A nanobody against the helical face of a HicA family toxin

The binder covered a largely helical surface of its target, the HicA family toxin of a toxin-antitoxin system. Nonpolar side chains from neighbouring helices meet there, bordered by lysines and acidic residues. All structures and binding effects described here were computed, not measured.

Target: MSNKDKLIKELKNNPKNIRFEILKKLLEDFGYECFNKGGSHYQFRKQGCDLITIPFKRPIKAIYVKMVLKAIEESKE

Starting nanobody: QVQLVESGGGLVQAGGSLRLSCAASGFIDEILLDAWYRQAPGKEREWVAAIIYIFDSTKYADSVKGRFTISRDNAKNTVYLQMNSLKPEDTAVYYCYVFSSDYYWGQGTQVTVSA

Folding the sequences together gives this model.
């Protein structure tokens, strides 16, 4: 495994320093609508896609960033 | 402040090809996603193509699949959209989009495809 391959693997496994507001904007730019009923969690909906629920935190844990990017990869349109 | 600058747009006849470029004016750390959007007159801006780096994958809107290719040259800090077999319905302003710890939009480049 080359040094380049190791670096790419680390980036794939560790997206950091993403603020909630920036992740929200990404979802909206890919067609999700954002909902919150006054709690600590935000729901994102897009027709034909599973509901995404993200806790309001600063910064967002990497697992949620990866979850969102996976949802975008798998979504239609 | 980093700026994204698109180039390579223009007038082309149906069936023709264009290559769009998107260059960043400065360093963007840890890019997670590159994308192209387009907006035709009187329509909402729509997603066209994306690279999602953490999964080493590319995605395309159904309307351009098989005709358009998104790619990146890291040495030039530039994202490309190769557009082949162009149709009049591809006429739009094309915007590049970069997502990292922040998001960035370009100002757009016009593509016009004549019948």
């Amino acid at each position: 495994m080359s040094n380049k391959d190791k670096l790419i693997k680390e980036l794939k496994n560790n997206p950091k320093n993403i603020r909630f507001e920036i992740l929200k904007k990404l979802l909206e730019d890919f067609g999700y609508e954002c909902f919150n009923k006054g709690g600590s969690h935000y729901q994102f909906r897009k027709q034909g896609c599973d509901l995404i629920t993200i806790p309001f935190k600063r910064p967002i844990k990497a697992i949620y960033v990866k979850m969102v990017l996976k949802a975008i990869e798998e979504s239609k349109e | 402040q980093v700026q994204l600058v698109e180039s390579g747009g223009g007038l082309v006849q149906a069936g023709g090809s264009l290559r769009l470029s998107c260059a960043a004016s400065g360093f963007i750390d840890e890019i997670l996603l590159d994308a192209w959007y387009r907006q035709a007159p009187g329509k909402e801006r729509e997603w066209v193509a994306a690279i999602i780096y953490i999964f080493d994958s590319t995605k395309y809107a159904d309307s351009v699949k098989g005709r358009f290719t998104i790619s990146r040259d890291n040495a030039k800090n530039t994202v490309y959209l190769q557009m082949n077999s162009l149709k009049p319905e591809d006429t739009a302003v094309y915007y590049c989009y970069v997502f990292s710890s922040d998001y960035y939009w370009g100002q757009g480049t016009q593509v016009t495809v004549s019948a």

Residues are numbered sequentially along each chain, without an antibody numbering scheme. Every mutation was in the binder, and each variant was built on and compared with the working design, the best one up to that point.

With D29S and D34S in CDR1, predicted affinity rose, and the variant became the working design. Neither position held a steady target contact before or after, but binder L33 gained packing against the target's L26, L69 and I72. Removing the charges may have let the loop settle differently.

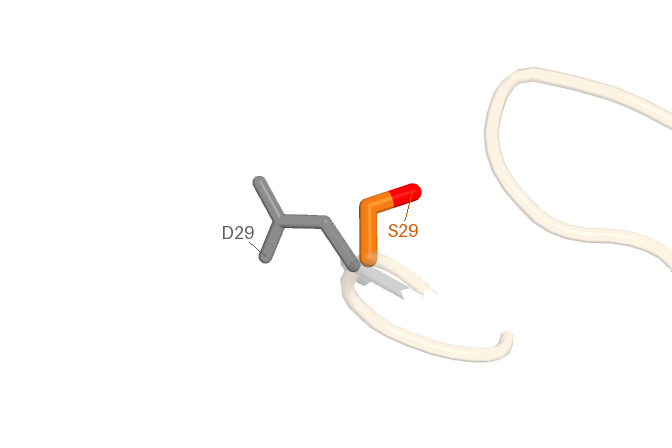
D29S, with no target residue near enough to draw; close-ups show old side chains in gray, new ones in orange and target residues in blue. These views use one predicted model apiece and draw its polar contacts as dashes; a bond that most other predictions lack is treated as absent in the text.

E30G with L33F, both in CDR1, underperformed badly in silico. No reliable binding pose emerged. Binder E30 had lacked steady contacts, whereas L33 had nestled among the target's L26, F30, L69 and I72. A phenylalanine may be too bulky there, though the glycine could also have loosened the loop.

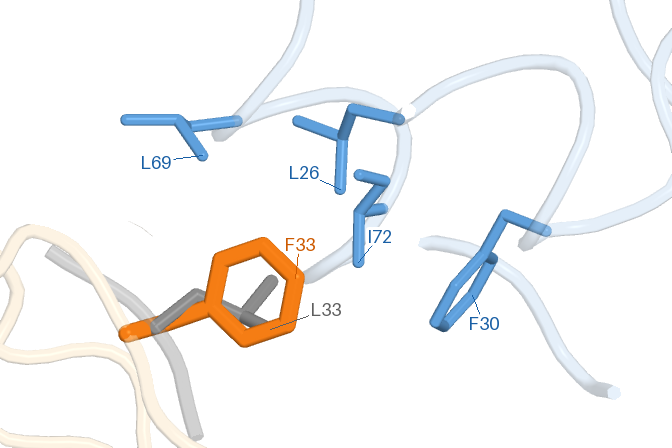
L33F with target L26, F30, L69 and I72.

A35I in CDR1 and F99V in CDR3 brought a large fall in predicted affinity. The isoleucine packed against target F30, which alanine had only grazed, but binder L33 lost target F30 and I72. The short valine kept target L26 while giving up I18 and I22, probably leaving nonpolar surface uncovered.

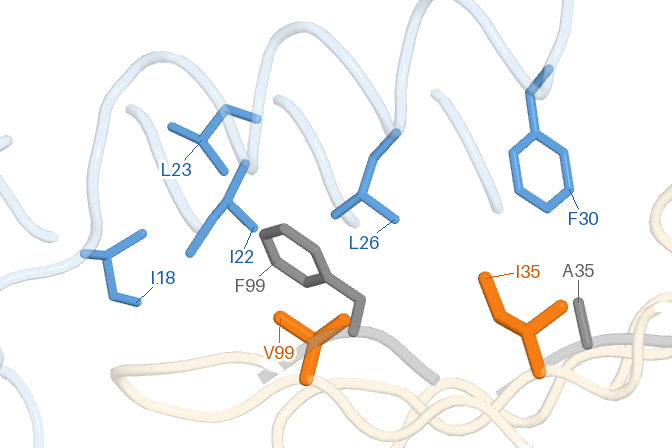
F99V and A35I with target I18, I22, L23, L26 and F30.

Pairing L33G with the CDR2 mutation I54L also lowered predicted affinity sharply. The complex could not be modelled with confidence. Binder I54 had rested on target L69, and leucine is a modest substitute, so stripping the well-packed side chain from position 33 seems the likelier cause.

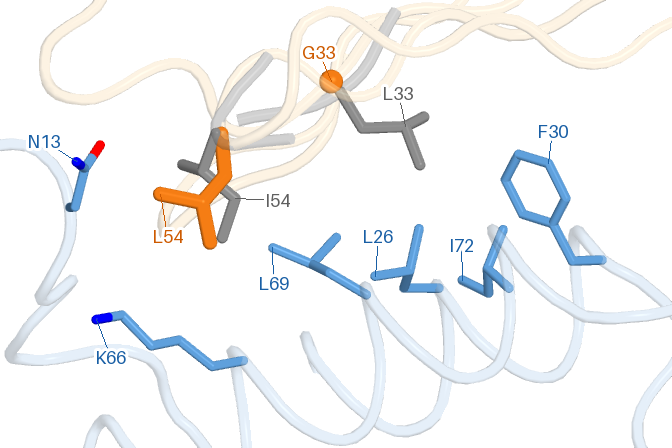
I54L and L33G laid onto the earlier design's pose, with target N13, L26, F30, K66, L69 and I72.

I31P in CDR1 and D102T in CDR3 left predicted affinity about level and were not kept. Position 31 still had no steady contact, and position 102 still only brushed target I22. Binder L33 lost target L26 without evident cost.

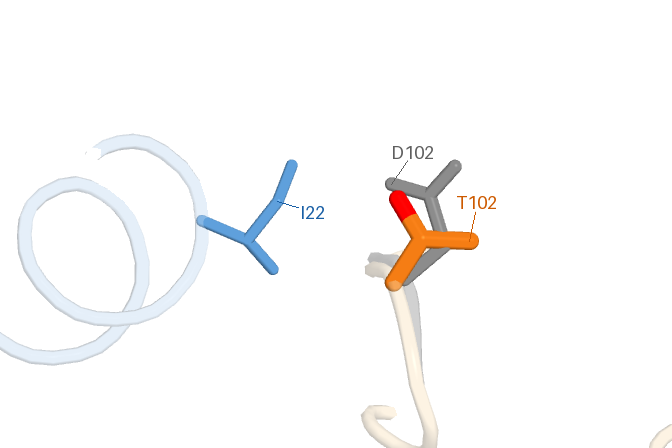
D102T beside target I22.

The variant carrying F55Y in CDR2 and Y103W in CDR3 underperformed in silico. The tyrosine retained packing on the target's L69, K70 and E73 and added a hydrogen bond to its K66 backbone, while tryptophan kept target I22 and K25. Elsewhere, binder L33 lost target L26 and binder I52 lost target I72, so the added bulk may have shifted the fit.

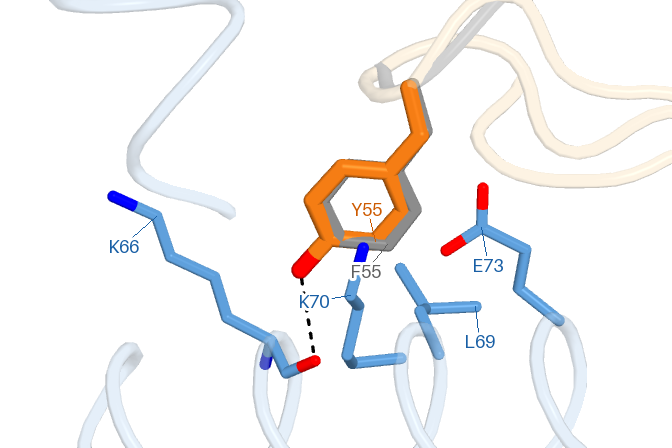
F55Y with target K66, L69, K70 and E73.

Predicted affinity rose with F99W and S101N in CDR3, and both entered the working design. The larger ring kept the target's I18, I22 and L26, reached L23 and V65, and hydrogen-bonded to the I22 backbone. The asparagine only skimmed target N17, I18 and I22. Broader nonpolar coverage plausibly explains the gain, although binder L33 lost target I72 and neither mutation was tested alone.

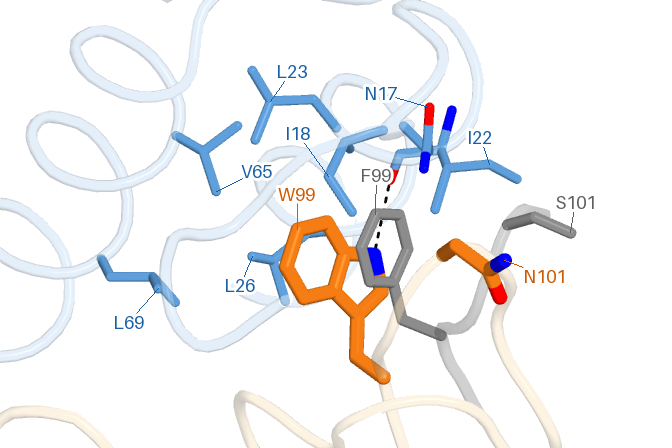
F99W and S101N with target N17, I18, I22, L23, L26, V65 and L69.

W99F, a reversion, together with Y103I outperformed that design in silico and replaced it. Phenylalanine gave up the hydrogen bond and target L23, but held V65 and reached L69. Isoleucine added target L26 to the I22 and K25 that tyrosine had covered. Binder L33 regained target I72, and binder Y97 picked up target F30. A compact, branched side chain at 103 may have let the whole nonpolar cluster close more snugly.

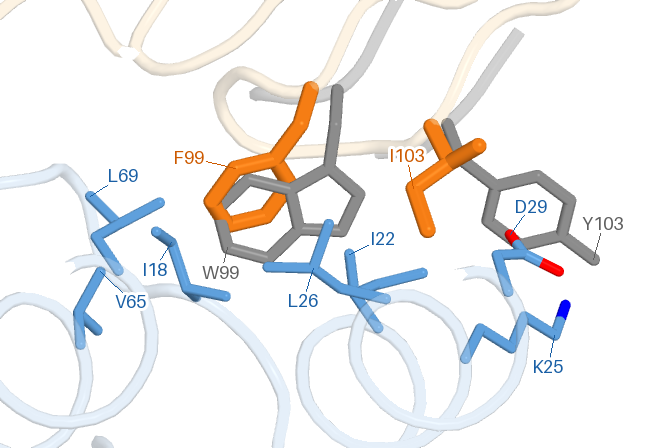
W99F and Y103I with target I18, I22, K25, L26, D29, V65 and L69.

S29N and A35Q made predicted affinity fall. Position 29 remained without steady contacts, and the glutamine merely grazed target L26 and F30. Binder L33 lost target F30 and I72, as it had in the A35I variant, hinting that larger residues at 35 disturb it. Framework Y37 also stopped packing on target D29.

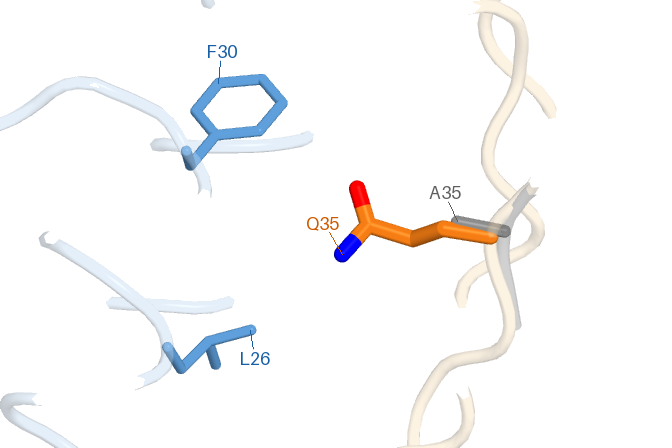
A35Q with target L26 and F30.

E30D with A35E underperformed by a wide margin in silico. The new glutamate packed on target F30 and formed a salt bridge with target K76, while the aspartate lost faint contacts with target L11 and K12. Binder Y37 lost its packing and backbone hydrogen bond at target D29, and binder L33 lost target L26. The salt bridge apparently could not repay the cost of fitting a long, charged side chain against a nonpolar patch.

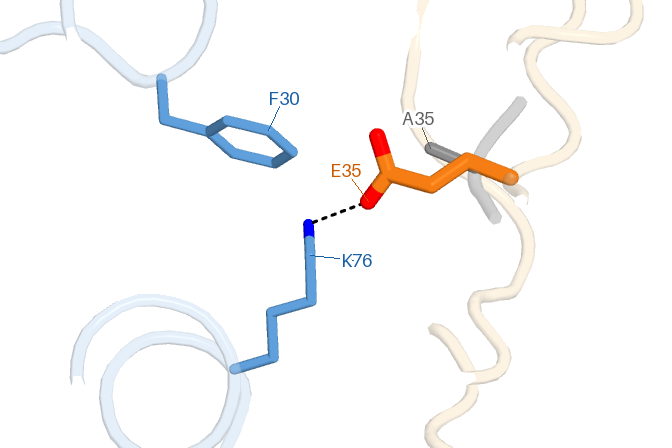
A35E with target F30 and K76.

For L33I plus the CDR2 mutation S57Q, predicted affinity fell. Isoleucine touched the same target residues as leucine, but glutamine lacked the serine's hydrogen bond to target E73. Binder I52 also came away from target L69 and I72, and binder F99 from target V65. Either the missing bond or the altered branching could have been responsible.

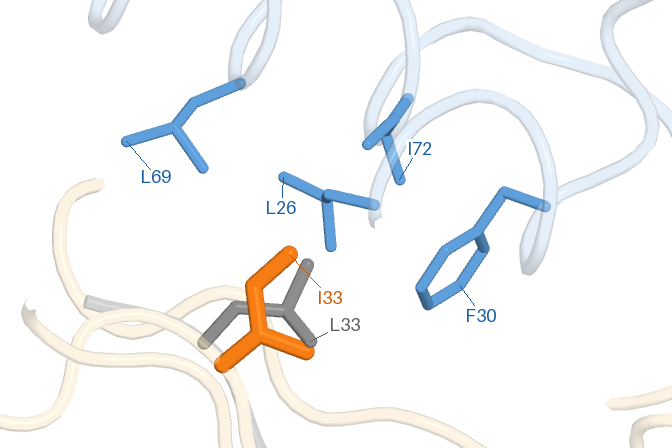
L33I with target L26, F30, L69 and I72.

L32F in CDR1 and I103P produced a steep drop in predicted affinity. Phenylalanine packed on target P15, replacing leucine's light contacts across P15, I18, V65 and L69. Proline no longer reached target L26, and its constrained backbone may have distorted CDR3. Binder L33, Y37 and I52 lost packing as well.

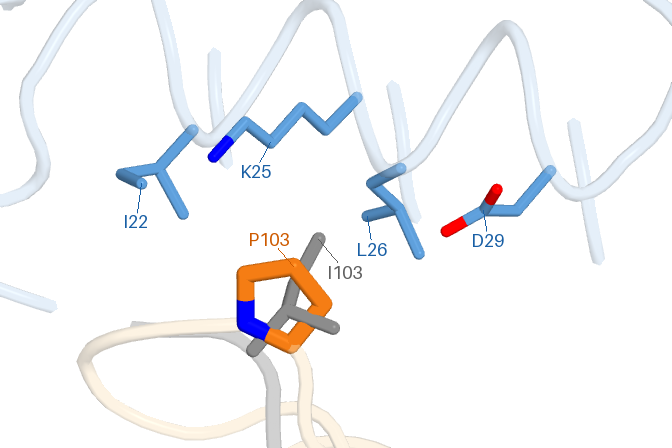
I103P with target I22, K25, L26 and D29.

F55W and D102H performed on a par with the working design in silico and were set aside. Tryptophan covered the same target L69, K70 and E73, so its extra area seemed to buy nothing. Histidine stayed peripheral, just brushing target I22.

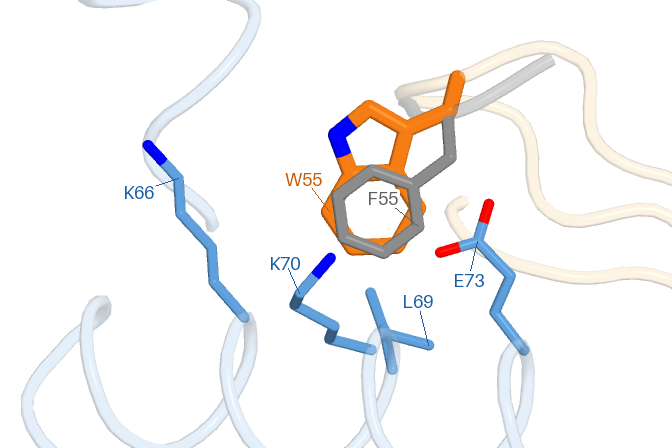
F55W with target K66, L69, K70 and E73.

With F55S and F99L, predicted affinity declined. Serine traded the ring's packing for a hydrogen bond to target E73, while binder S57 lost its own bond to that residue. Leucine at 99 retained only target L26, as valine had, suggesting that it takes an aromatic ring to span this patch.

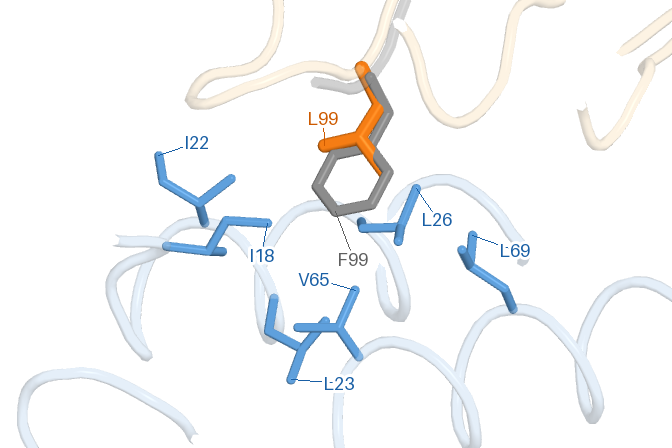
F99L with target I18, I22, L23, L26, V65 and L69.

The combination of S57W and I103V underperformed severely in silico. Tryptophan lay against target E73 without the serine's hydrogen bond, and binder F55 lost its packing there. The shorter valine kept target K25 but fell short of I22 and L26. Both changes may have contributed.

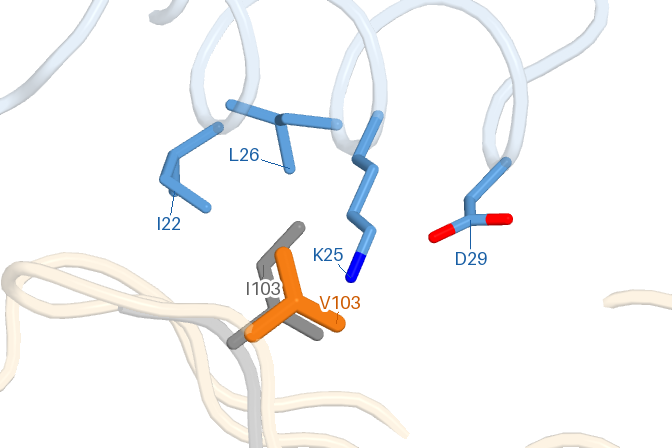
I103V with target I22, K25, L26 and D29.

S29V with F55Y left predicted affinity essentially unchanged, and neither was adopted. Valine found no steady contact, and tyrosine again added a hydrogen bond to the target's K66 backbone while preserving the ring's packing. This points toward Y103W as the liability in the earlier F55Y variant, though the backgrounds differed.

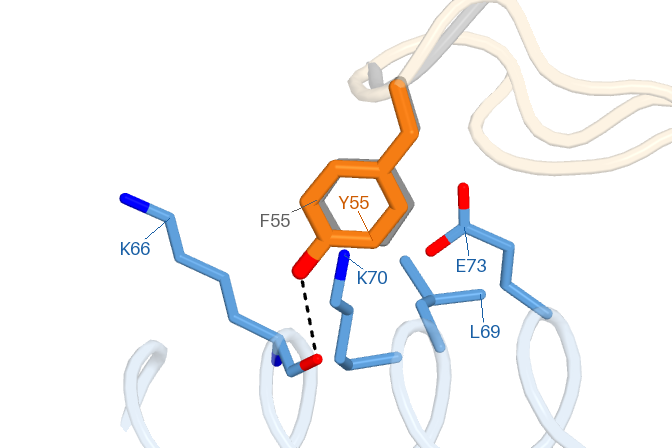
F55Y with target K66, L69, K70 and E73.

The best design overall was the one produced by W99F and Y103I. It differed from the start by D29S, D34S, S101N and Y103I, far outperformed it in silico, and had a confidently predicted interface.

Final nanobody: QVQLVESGGGLVQAGGSLRLSCAASGFISEILLSAWYRQAPGKEREWVAAIIYIFDSTKYADSVKGRFTISRDNAKNTVYLQMNSLKPEDTAVYYCYVFSNDIYWGQGTQVTVSA

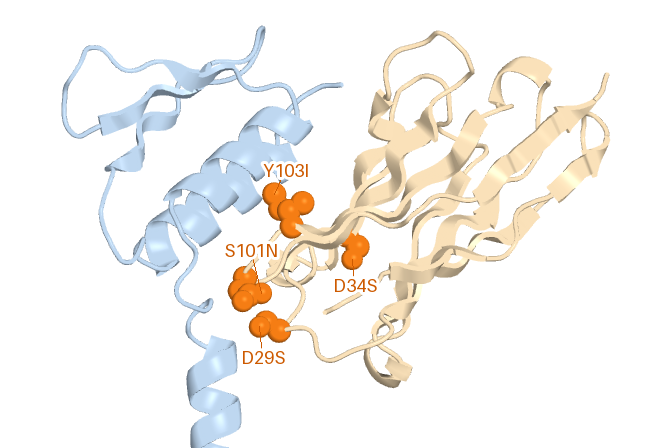
The final complex, with the target pale blue, the binder pale orange and side chains that differ from the start as orange spheres.

The predictions favor a binder that covers the target's nonpolar patch with closely fitted side chains. That means leucine at 33 against target L26, F30, L69 and I72, an aromatic at 99 spanning target I18, I22, L26 and V65, and isoleucine at 103 over target I22, K25 and L26. In CDR2, I52 and I54 cover target L69, and position 55 accepts any of the aromatic rings tried. Around the edge, the models favor keeping hydrogen bonds from binder S57 to target E73 and from binder Y37 and Y97 to target D29, with small, neutral residues at binder 29 and 34.

Because mutations came in pairs, the warnings are inferences. The predictions argue against enlarging binder A35, reshaping L33, putting a longer side chain at 57, losing the ring at 99 or shortening I103. A new salt bridge or hydrogen bond was no guarantee of higher predicted affinity, particularly when nonpolar packing was lost alongside it.